A helical protein surface that mixes charged side chains with exposed leucines poses a double problem: a binder must cover the greasy patches while compensating any polar group it takes out of water. The target here, an HTH hxlR-type domain-containing protein from Actinomycetes, presents such a surface to a nanobody (VHH).

Target sequence: MAARGGCKAVVADKWSMRVVSDLGAGPRRFTDLKRGLEGISQRMLTVTLRSLERDGIVTRTVLQVMPPNVTYELTPMGTAMLEAATPLLRWSTDYLPRITEARADYDARPGD

Starting nanobody: QVQLQESGGGLVQAGGSLRLSCVASGRTFSTDYDVWFRQAPGKERKFVAAILAKFTDYAESVKGRFTISRDNAKNTVHLQMNSLKPEDTAVYYCHSLDLSTFRFYWGKGTQVTVSS

Here is the predicted structure of the unmutated complex.
């Protein structure tokens, strides 16, 4: 899995950026993440977290108490990835009125 | 469906402070890119401040005076506006971008008037 677009794959994945964004506010337990991510199944969250952990974007910490306490948090790489998205988001909000006008013009065209 | 509702606007004298709030229903803010815009009479809607998780961004004209924050427990985004100037007079709009779908949501706006 040494794809050239590793960062693009994470950004393009439906749930990966939402998980990363939620963890940007601090460490979370699995149940906290599931509650905050409307519509995610337990299986999908599990798969997403494993993928992010494998990529070094998220770290999983187990506190040795009874019962064991497991939390997830962003690594420095994960934090840097989230920060790197902000200029693109700023661009999209700056151009939103023009995008809206362009969509309206396109949709007003005679179509199929 | 998703609804955003702003509050906290009003009339204030120059040098004063206001705290705006935006409450979401139908979804949570915790994974969103949340933005405050403002629109002065006869002008285009302009970016004021944004928050993504712990990262914040500000228009140059408001840096040091305005602070954006998010209270996930209350599903609310705030804009603390200090040292207000007459040029801050505008309708302030809450805007939210869903990172997973790239759908946009807008509030109806709240008026802020700063008198000299």
């Amino acid at each position: 899995m040494a794809a050239r677009g590793g960062c693009k794959a994470v950004v393009a994945d439906k749930w990966s950026m939402r998980v990363v964004s939620d963890l940007g506010a601090g460490p979370r337990r699995f149940t906290d993440l599931k509650r905050g991510l409307e519509g995610i199944s337990q299986r999908m969250l599990t798969v997403t977290l494993r993928s992010l952990e494998r990529d070094g974007i998220v770290t999983r910490t187990v506190l040795q108490v009874m019962p064991p306490n497991v939390t997830y948090e962003l690594t420095p790489m994960g934090t840097a990835m989230l920060e790197a998205a902000t200029p693109l988001l700023r661009w999209s909000t700056d151009y939103l009125p023009r995008i809206t006008e362009a969509r309206a013009d396109y949709d007003a065209r005679p179509g199929d | 469906q998703v609804q955003l509702q702003e509050s906290g606007g009003g009339l204030v004298q120059a040098g004063g402070s206001l705290r705006l709030s935006c409450v979401a229903s139908g979804r949570t803010f915790s994974t969103d890119y949340d933005v405050w815009f403002r629109q002065a009479p006869g002008k285009e809607r302009k970016f004021v401040a944004a928050i993504l998780a712990k990262f914040t961004d500000y228009a140059e004209s408001v840096k040091g005076r305005f602070t954006i924050s998010r209270d996930n427990a209350k599903n609310t985004v705030h804009l603390q506006m200090n040292s207000l100037k007459p040029e801050d007079t505008a309708v302030y709009y809450c805007h939210s971008l869903d990172l997973s779908t790239f759908r946009f949501y807008w509030g109806k706006g709240t008026q802020v008037t700063v008198s000299s």

All structures and outcomes described here are computed, and none has been measured. Residues are numbered sequentially along each chain, without an antibody numbering scheme. Each mutant is built on, and compared with, the best design so far, called the template. The first template is the starting nanobody, which has no reliably predicted position on the target.

## Lys54→Arg

Provided Lys54→Arg is present in CDR2, the binder's predicted hold on the target stays about the same. The exchange preserves a long, positively charged side chain. Neither version docks convincingly, so there are no trustworthy contacts to compare, and the template is unchanged.

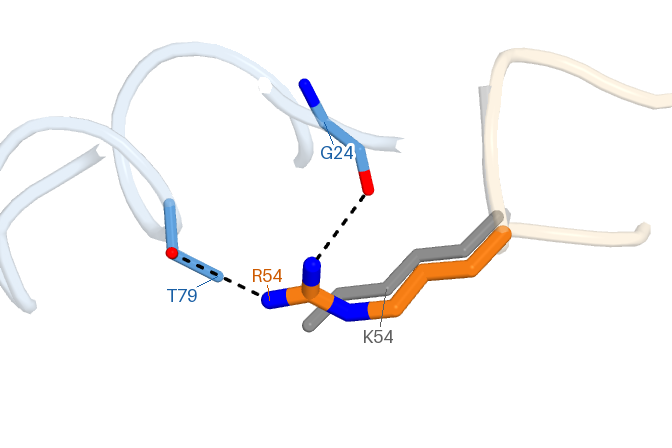
Lys54→Arg with target Gly24 and Thr79, showing the old side chain in gray, the new one in orange and target residues in blue. Throughout, dashed lines are the polar contacts of just the one model drawn; only those that persist from model to model count as bonds in the text.

## Thr28→His/Phe55→Ser

Introducing Thr28→His/Phe55→Ser lowers the predicted affinity. CDR1 gains an imidazole ring, while CDR2 trades a large hydrophobic group for a small polar one. With the binding geometry still uncertain, contacts cannot explain the decline, and neither mutation is kept.

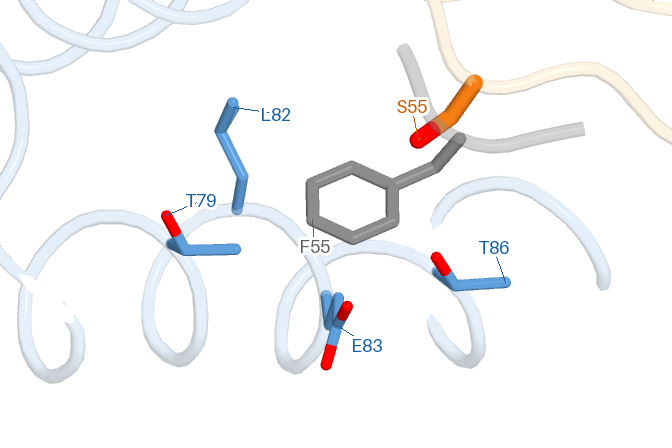
Phe55→Ser with target Thr79, Leu82, Glu83 and Thr86.

## Ser100→Gly

Assuming the binder acquires Ser100→Gly in CDR3, the complex is expected to be more stable. The nanobody now takes up a credible position, with Gly100 just grazing target Lys14 and Arg18. Since glycine offers so little contact, the benefit may come from clearing space or from allowing a backbone turn that other residues disfavor. This mutant becomes the template.

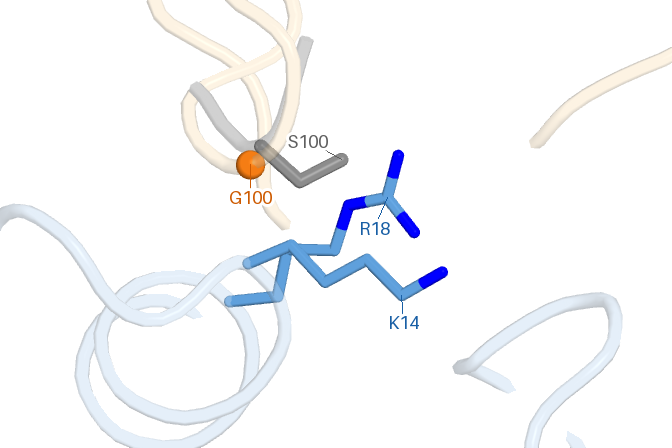
Ser100→Gly with target Lys14 and Arg18.

## Thr31→Gln/Leu99→Thr

With Thr31→Gln/Leu99→Thr present, the modelled hold tightens greatly. In CDR1, Thr31 lies against target Arg18 and Asp22, and its backbone hydrogen-bonds to Ser21. Gln31 makes backbone hydrogen bonds to target Ser21 and Asp22, resting against both and against Ala25. In CDR3, Thr99 retains the contact that leucine has with target Leu89 and adds a hydrogen bond to Ser21.

Threonine carries both a methyl and a hydroxyl, which plausibly suits this boundary between nonpolar and polar surface. Elsewhere, binder His95, Leu97 and Asp98 gain contacts with target Thr93, Leu89 and Arg18, respectively, while binder Leu52 leaves Leu89. The credit cannot be divided between the mutations, and both enter the template.

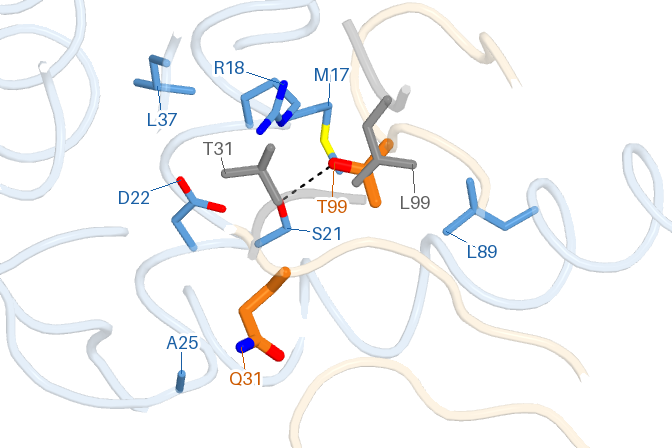
Thr31→Gln/Leu99→Thr with target residues including Arg18, Ser21, Asp22, Ala25 and Leu89.

## Lys54→Arg/Asp98→Ile

Introducing Lys54→Arg/Asp98→Ile reduces the computed affinity. Binder residue 54 only brushes target Thr79 in either form. In CDR3, Ile98 still touches target Arg18 but cannot replace the salt bridge made by aspartate, and binder Phe102 loses its contacts with target Leu88, Leu89 and Ser92. The missing charge pair is the likelier cause, although Lys54→Arg was neutral only in an earlier, poorly docked design. The template stays as it is.

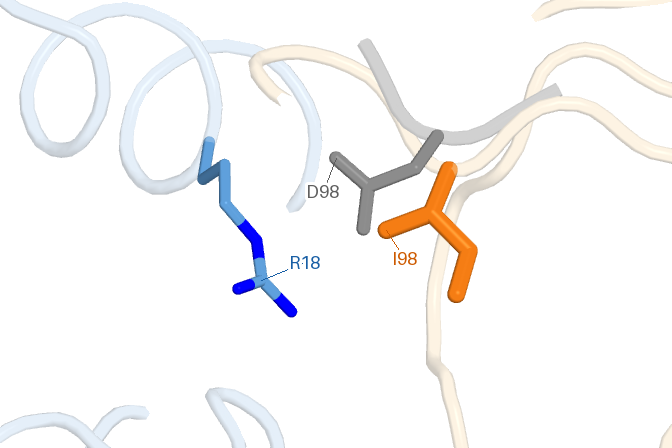
Asp98→Ile with target Arg18.

## Leu52→Ile/Phe102→Arg

If the binder acquires Leu52→Ile/Phe102→Arg, the complex is predicted to be far less stable. In CDR2, either isomer at position 52 meets target Leu82 and Thr86. The CDR3 change is more drastic: Phe102 covers target Leu88, Leu89 and Ser92, whereas Arg102 abandons that patch and brings its positive charge near target Arg18.

Binder Gln31 also loses its backbone bond to target Ser21, and binder Leu97 separates from target Leu89. Lost hydrophobic burial and charge repulsion are reasonable explanations, though neither mutation is tested alone. Both are discarded.

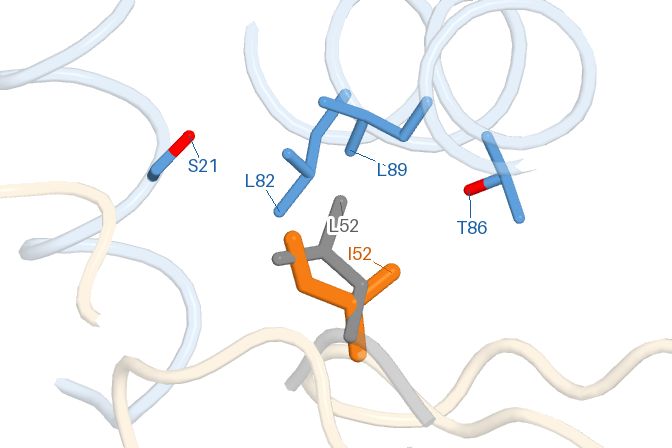
Leu52→Ile with target Ser21, Leu82, Thr86 and Leu89.

## Phe55→Ile/Phe104→Tyr

Provided Phe55→Ile/Phe104→Tyr is present, the binder's hold is expected to tighten. Ile55 in CDR2 keeps the contacts with target Leu82 and Glu83 but exchanges Thr79 for Thr86. Tyr104 in CDR3 leans on target Leu96, just as phenylalanine does.

Beyond the mutated sites, binder Asp32 gains a salt bridge to target Arg18 and binder Lys54 reaches target Ala25, while the backbone bond from binder Gln31 to target Ser21 disappears. The gain may therefore reflect a small resettling of the whole nanobody. Both mutations are carried forward.

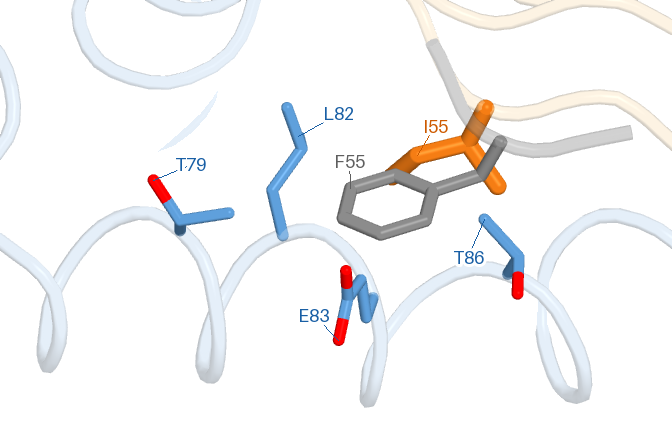
Phe55→Ile with target Thr79, Leu82, Glu83 and Thr86.

## Thr28→Asn/Gln31→Thr

Introducing Thr28→Asn/Gln31→Thr into CDR1 sharply decreases the predicted affinity. Position 28 remains peripheral, shifting from target Arg35 and Gly36 to Gly36 and Glu38. Thr31 gives up contact with target Ala25, and its backbone bonds to Ser21 instead of Arg18 and Asp22.

Target Arg18 also loses its hydrogen bond with binder Ser30 and its salt bridge with binder Asp32, and now has the binder's positively charged Arg27 nearby. This poorer environment for the target's arginine probably contributes, but either mutation could be responsible. Neither is retained.

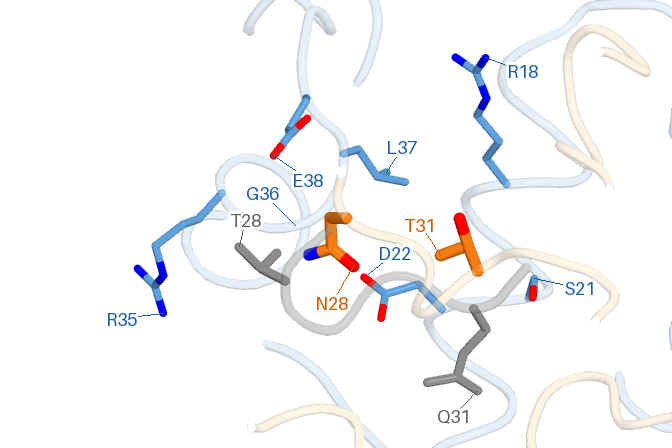
Thr28→Asn/Gln31→Thr with target residues including Arg18, Ser21, Asp22, Arg35, Gly36 and Glu38.

## Val35→Asn/Leu97→Trp

Assuming the binder takes on Val35→Asn/Leu97→Trp, the modelled complex is much less stable. Position 35 in CDR1 hardly reaches target Thr93 with either side chain. In CDR3, Leu97 sits against target Leu89 and Thr93, while Trp97 meets Leu89 and Ser92.

Binder Tyr33, Asp98 and Thr99 lose their packing against target Thr93, Arg18 and Leu89, respectively. The bulky indole may wedge the surfaces apart, and a polar residue at 35 could also disturb the nanobody's own packing. The template is unchanged.

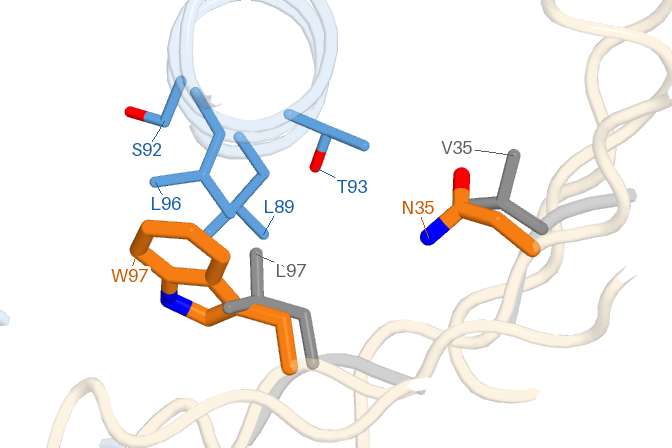
Val35→Asn/Leu97→Trp with target Leu89, Ser92, Thr93 and Leu96.

## Tyr33→Arg/Asp57→Glu

With Tyr33→Arg/Asp57→Glu in place, the predicted hold loosens. Either acid at CDR2 position 57 forms a salt bridge with target Arg90. Tyr33 in CDR1 spans target Leu89, Arg90 and Thr93. Arg33 still lies along Leu89 and Arg90 and hydrogen-bonds to Thr93, but it sets one positive charge beside another.

Binder Phe47, Ile55 and Phe102 also lose contact with target Arg90, Thr86 and Leu88, respectively. Repulsion and looser packing appear to outweigh the new hydrogen bond, and the pair is dropped.

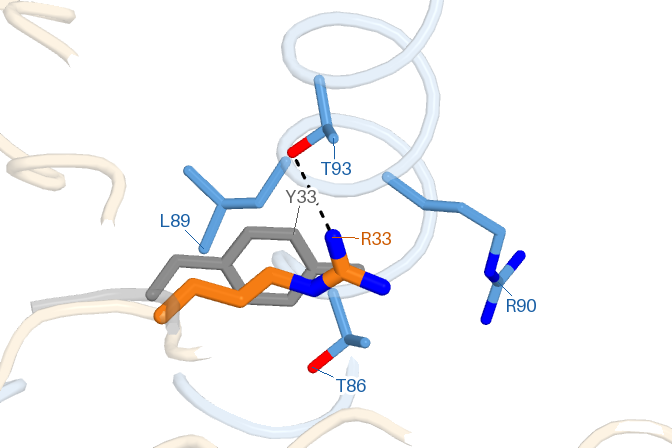
Tyr33→Arg with target Thr86, Leu89, Arg90 and Thr93.

## Phe29→Ile/Tyr104→His

Introducing Phe29→Ile/Tyr104→His lowers the expected affinity. Phe29 in CDR1 rests against target Arg28 and Arg35, whereas Ile29 finds no lasting partner. His104 in CDR3 keeps target Leu96 and adds contacts with Ser92 and Thr93, including a hydrogen bond to the serine.

CDR1 rearranges as well. Gln31 bonds to the backbone of target Gly36 but loses its bond to Asp22 and its contact with Ala25. Binder Ser30 releases target Arg18 as binder Arg27 approaches it. The gains around His104 seem insufficient to offset these changes, and the template stands.

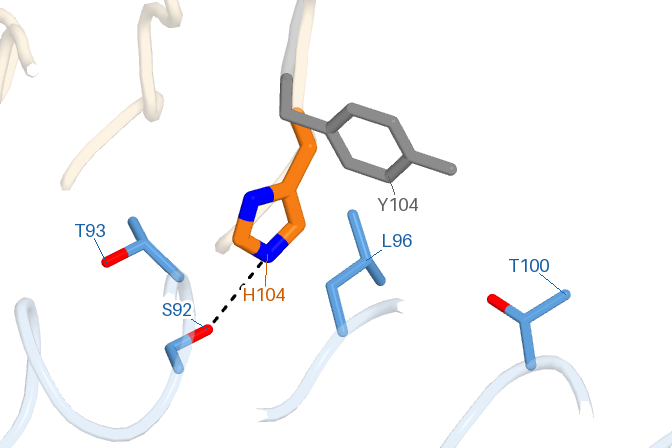
Tyr104→His with target Ser92, Thr93, Leu96 and Thr100.

## Thr28→Asn

If the binder acquires Thr28→Asn alone, the computed complex is far less stable. Thr28 only skims target Arg35 and Gly36, while Asn28 makes a backbone hydrogen bond to target Glu38. Meanwhile, binder Gln31 loses its bond to target Asp22 and its contact with Ala25. Target Arg18 again loses binder Ser30 and gains binder Arg27 as a neighbor.

This mutation is thus enough to cause a large predicted loss without Gln31→Thr. The branched threonine may help shape CDR1 despite making little contact itself. It remains in the template.

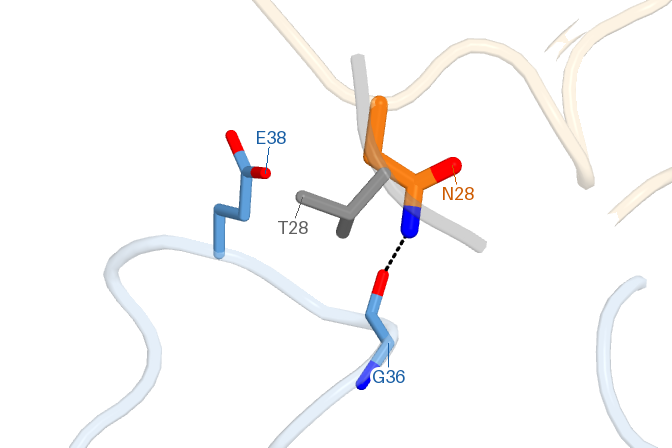
Thr28→Asn with target Gly36 and Glu38, the old binder superimposed on the new pose.

## Gly100→Phe

Provided Gly100→Phe is present, the modelled hold loosens greatly. Glycine lightly touches target Lys14, Met17 and Arg18, and phenylalanine makes fuller contact with Lys14 and Arg18. However, binder Asp32 loses its salt bridge to that arginine, and binder Ile55 and Leu97 part from target Thr86 and Leu89, respectively.

Since serine also fares worse than glycine, this CDR3 position probably needs minimal bulk or an unusual backbone conformation. Gly100 is retained.

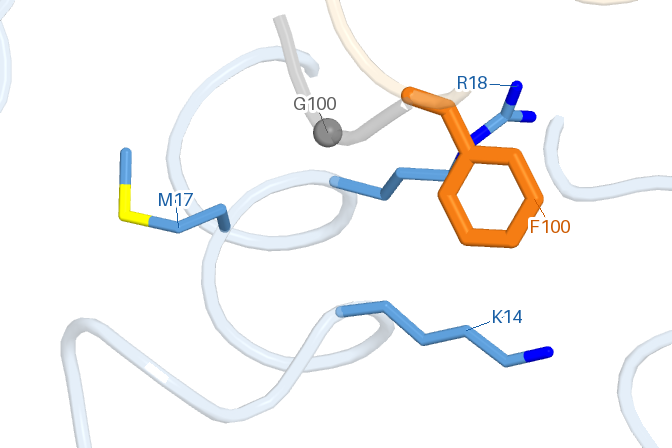
Gly100→Phe with target Lys14, Met17 and Arg18.

## Phe29→Met

Introducing Phe29→Met decreases the predicted affinity. The contacts with target Arg28 and Arg35 vanish, and methionine, like isoleucine before it, establishes no consistent replacement. Hydrophobicity alone therefore seems inadequate here, perhaps because a flat aromatic ring is better suited to lying against arginine side chains. The template keeps Phe29.

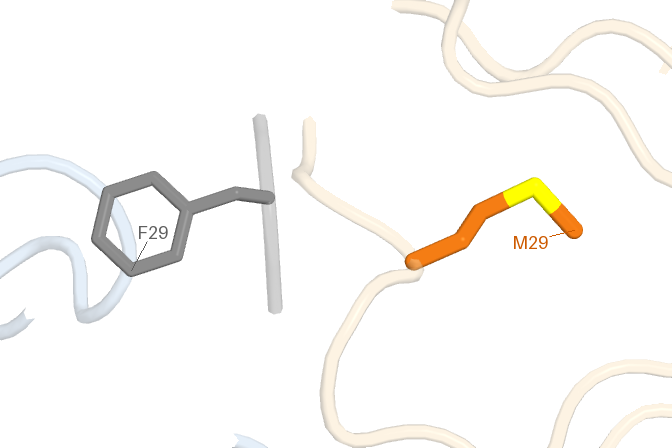
Phe29→Met, with the old binder superimposed on the new pose and no target residue near enough to show.

## Ala53→Leu/Thr99→Ala

Assuming the binder acquires Ala53→Leu/Thr99→Ala, the complex is expected to be much less stable. In CDR2, Ala53 touches target Gly24, while the larger leucine meets Leu82 and Glu83 instead. In CDR3, Ala99 keeps target Leu89 but lacks threonine's hydrogen bonds to Ser21 and the backbone of Met17.

Binder Ser30 and Gln31 also lose hydrogen bonds to target Arg18 and Asp22, respectively, although binder Gln31 and Thr101 gain contacts with target Gly24 and Arg18. Both the missing hydroxyl and the added bulk could contribute, and neither mutation is kept.

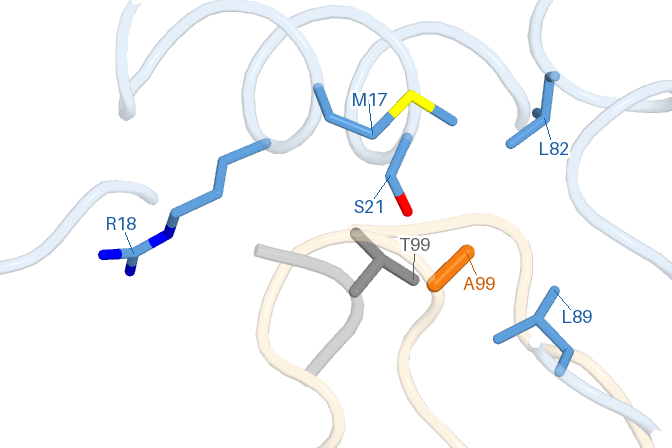
Thr99→Ala with target Met17, Arg18, Ser21, Leu82 and Leu89.

## Thr28→Asp/Thr101→Ala

With Thr28→Asp/Thr101→Ala present, the predicted hold weakens severely. In the template, Thr28 of CDR1 just reaches target Arg35 and Gly36, and Thr101 of CDR3 grazes target Lys14. The mutant can no longer be placed reliably, so its contacts offer no explanation. A disturbed CDR1 would agree with the Thr28→Asn result, but a role for Thr101→Ala cannot be excluded. Both are discarded.

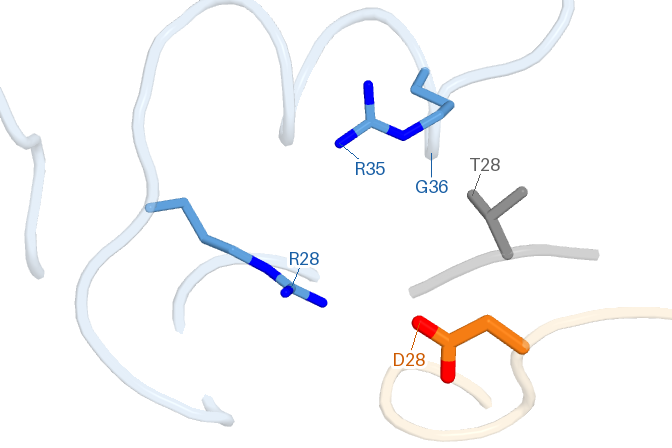
Thr28→Asp with target Arg28, Arg35 and Gly36.

## The design and its interface

The best design overall carries Thr31→Gln/Phe55→Ile/Leu99→Thr/Ser100→Gly/Phe104→Tyr. It is predicted to bind far better than the starting nanobody, and its interface is modelled with confidence.

Final sequence: QVQLQESGGGLVQAGGSLRLSCVASGRTFSQDYDVWFRQAPGKERKFVAAILAKITDYAESVKGRFTISRDNAKNTVHLQMNSLKPEDTAVYYCHSLDTGTFRYYWGKGTQVTVSS

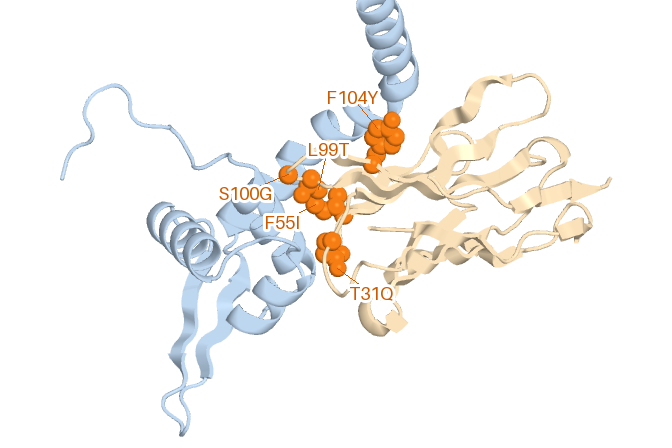
The final complex, with the target in pale blue, the binder in pale orange and side chains that differ from the start as orange spheres.

On the polar side of the site, the predictions favor a network around target Arg18, Ser21 and Asp22. The binder supplies acids at 32 and 98 and a hydrogen-bonding Ser30 for the arginine, while Gln31 lies along the helix and bonds through its backbone. A small hydroxyl-bearing residue at 99 links target Met17 and Ser21 to the nonpolar Leu89.

Along the target stretch from Leu82 to Leu96, they favor medium-sized aliphatic residues at binder positions 52, 55 and 97 and aromatic rings at 33, 102 and 104. Binder Asp57 and framework Phe47 attend to target Arg90, and binder His95 and framework Phe37 meet target Thr93. Elsewhere, an aromatic residue at binder position 29 suits target Arg28 and Arg35.

The predictions argue against new positive charge near target Arg18 or Arg90, against bulky rings at binder position 100 and probably 97, and against stripping the polar groups from 98 and 99. They also favor keeping binder Thr28 and Gly100, which make little contact themselves but appear to let their loops fit the target.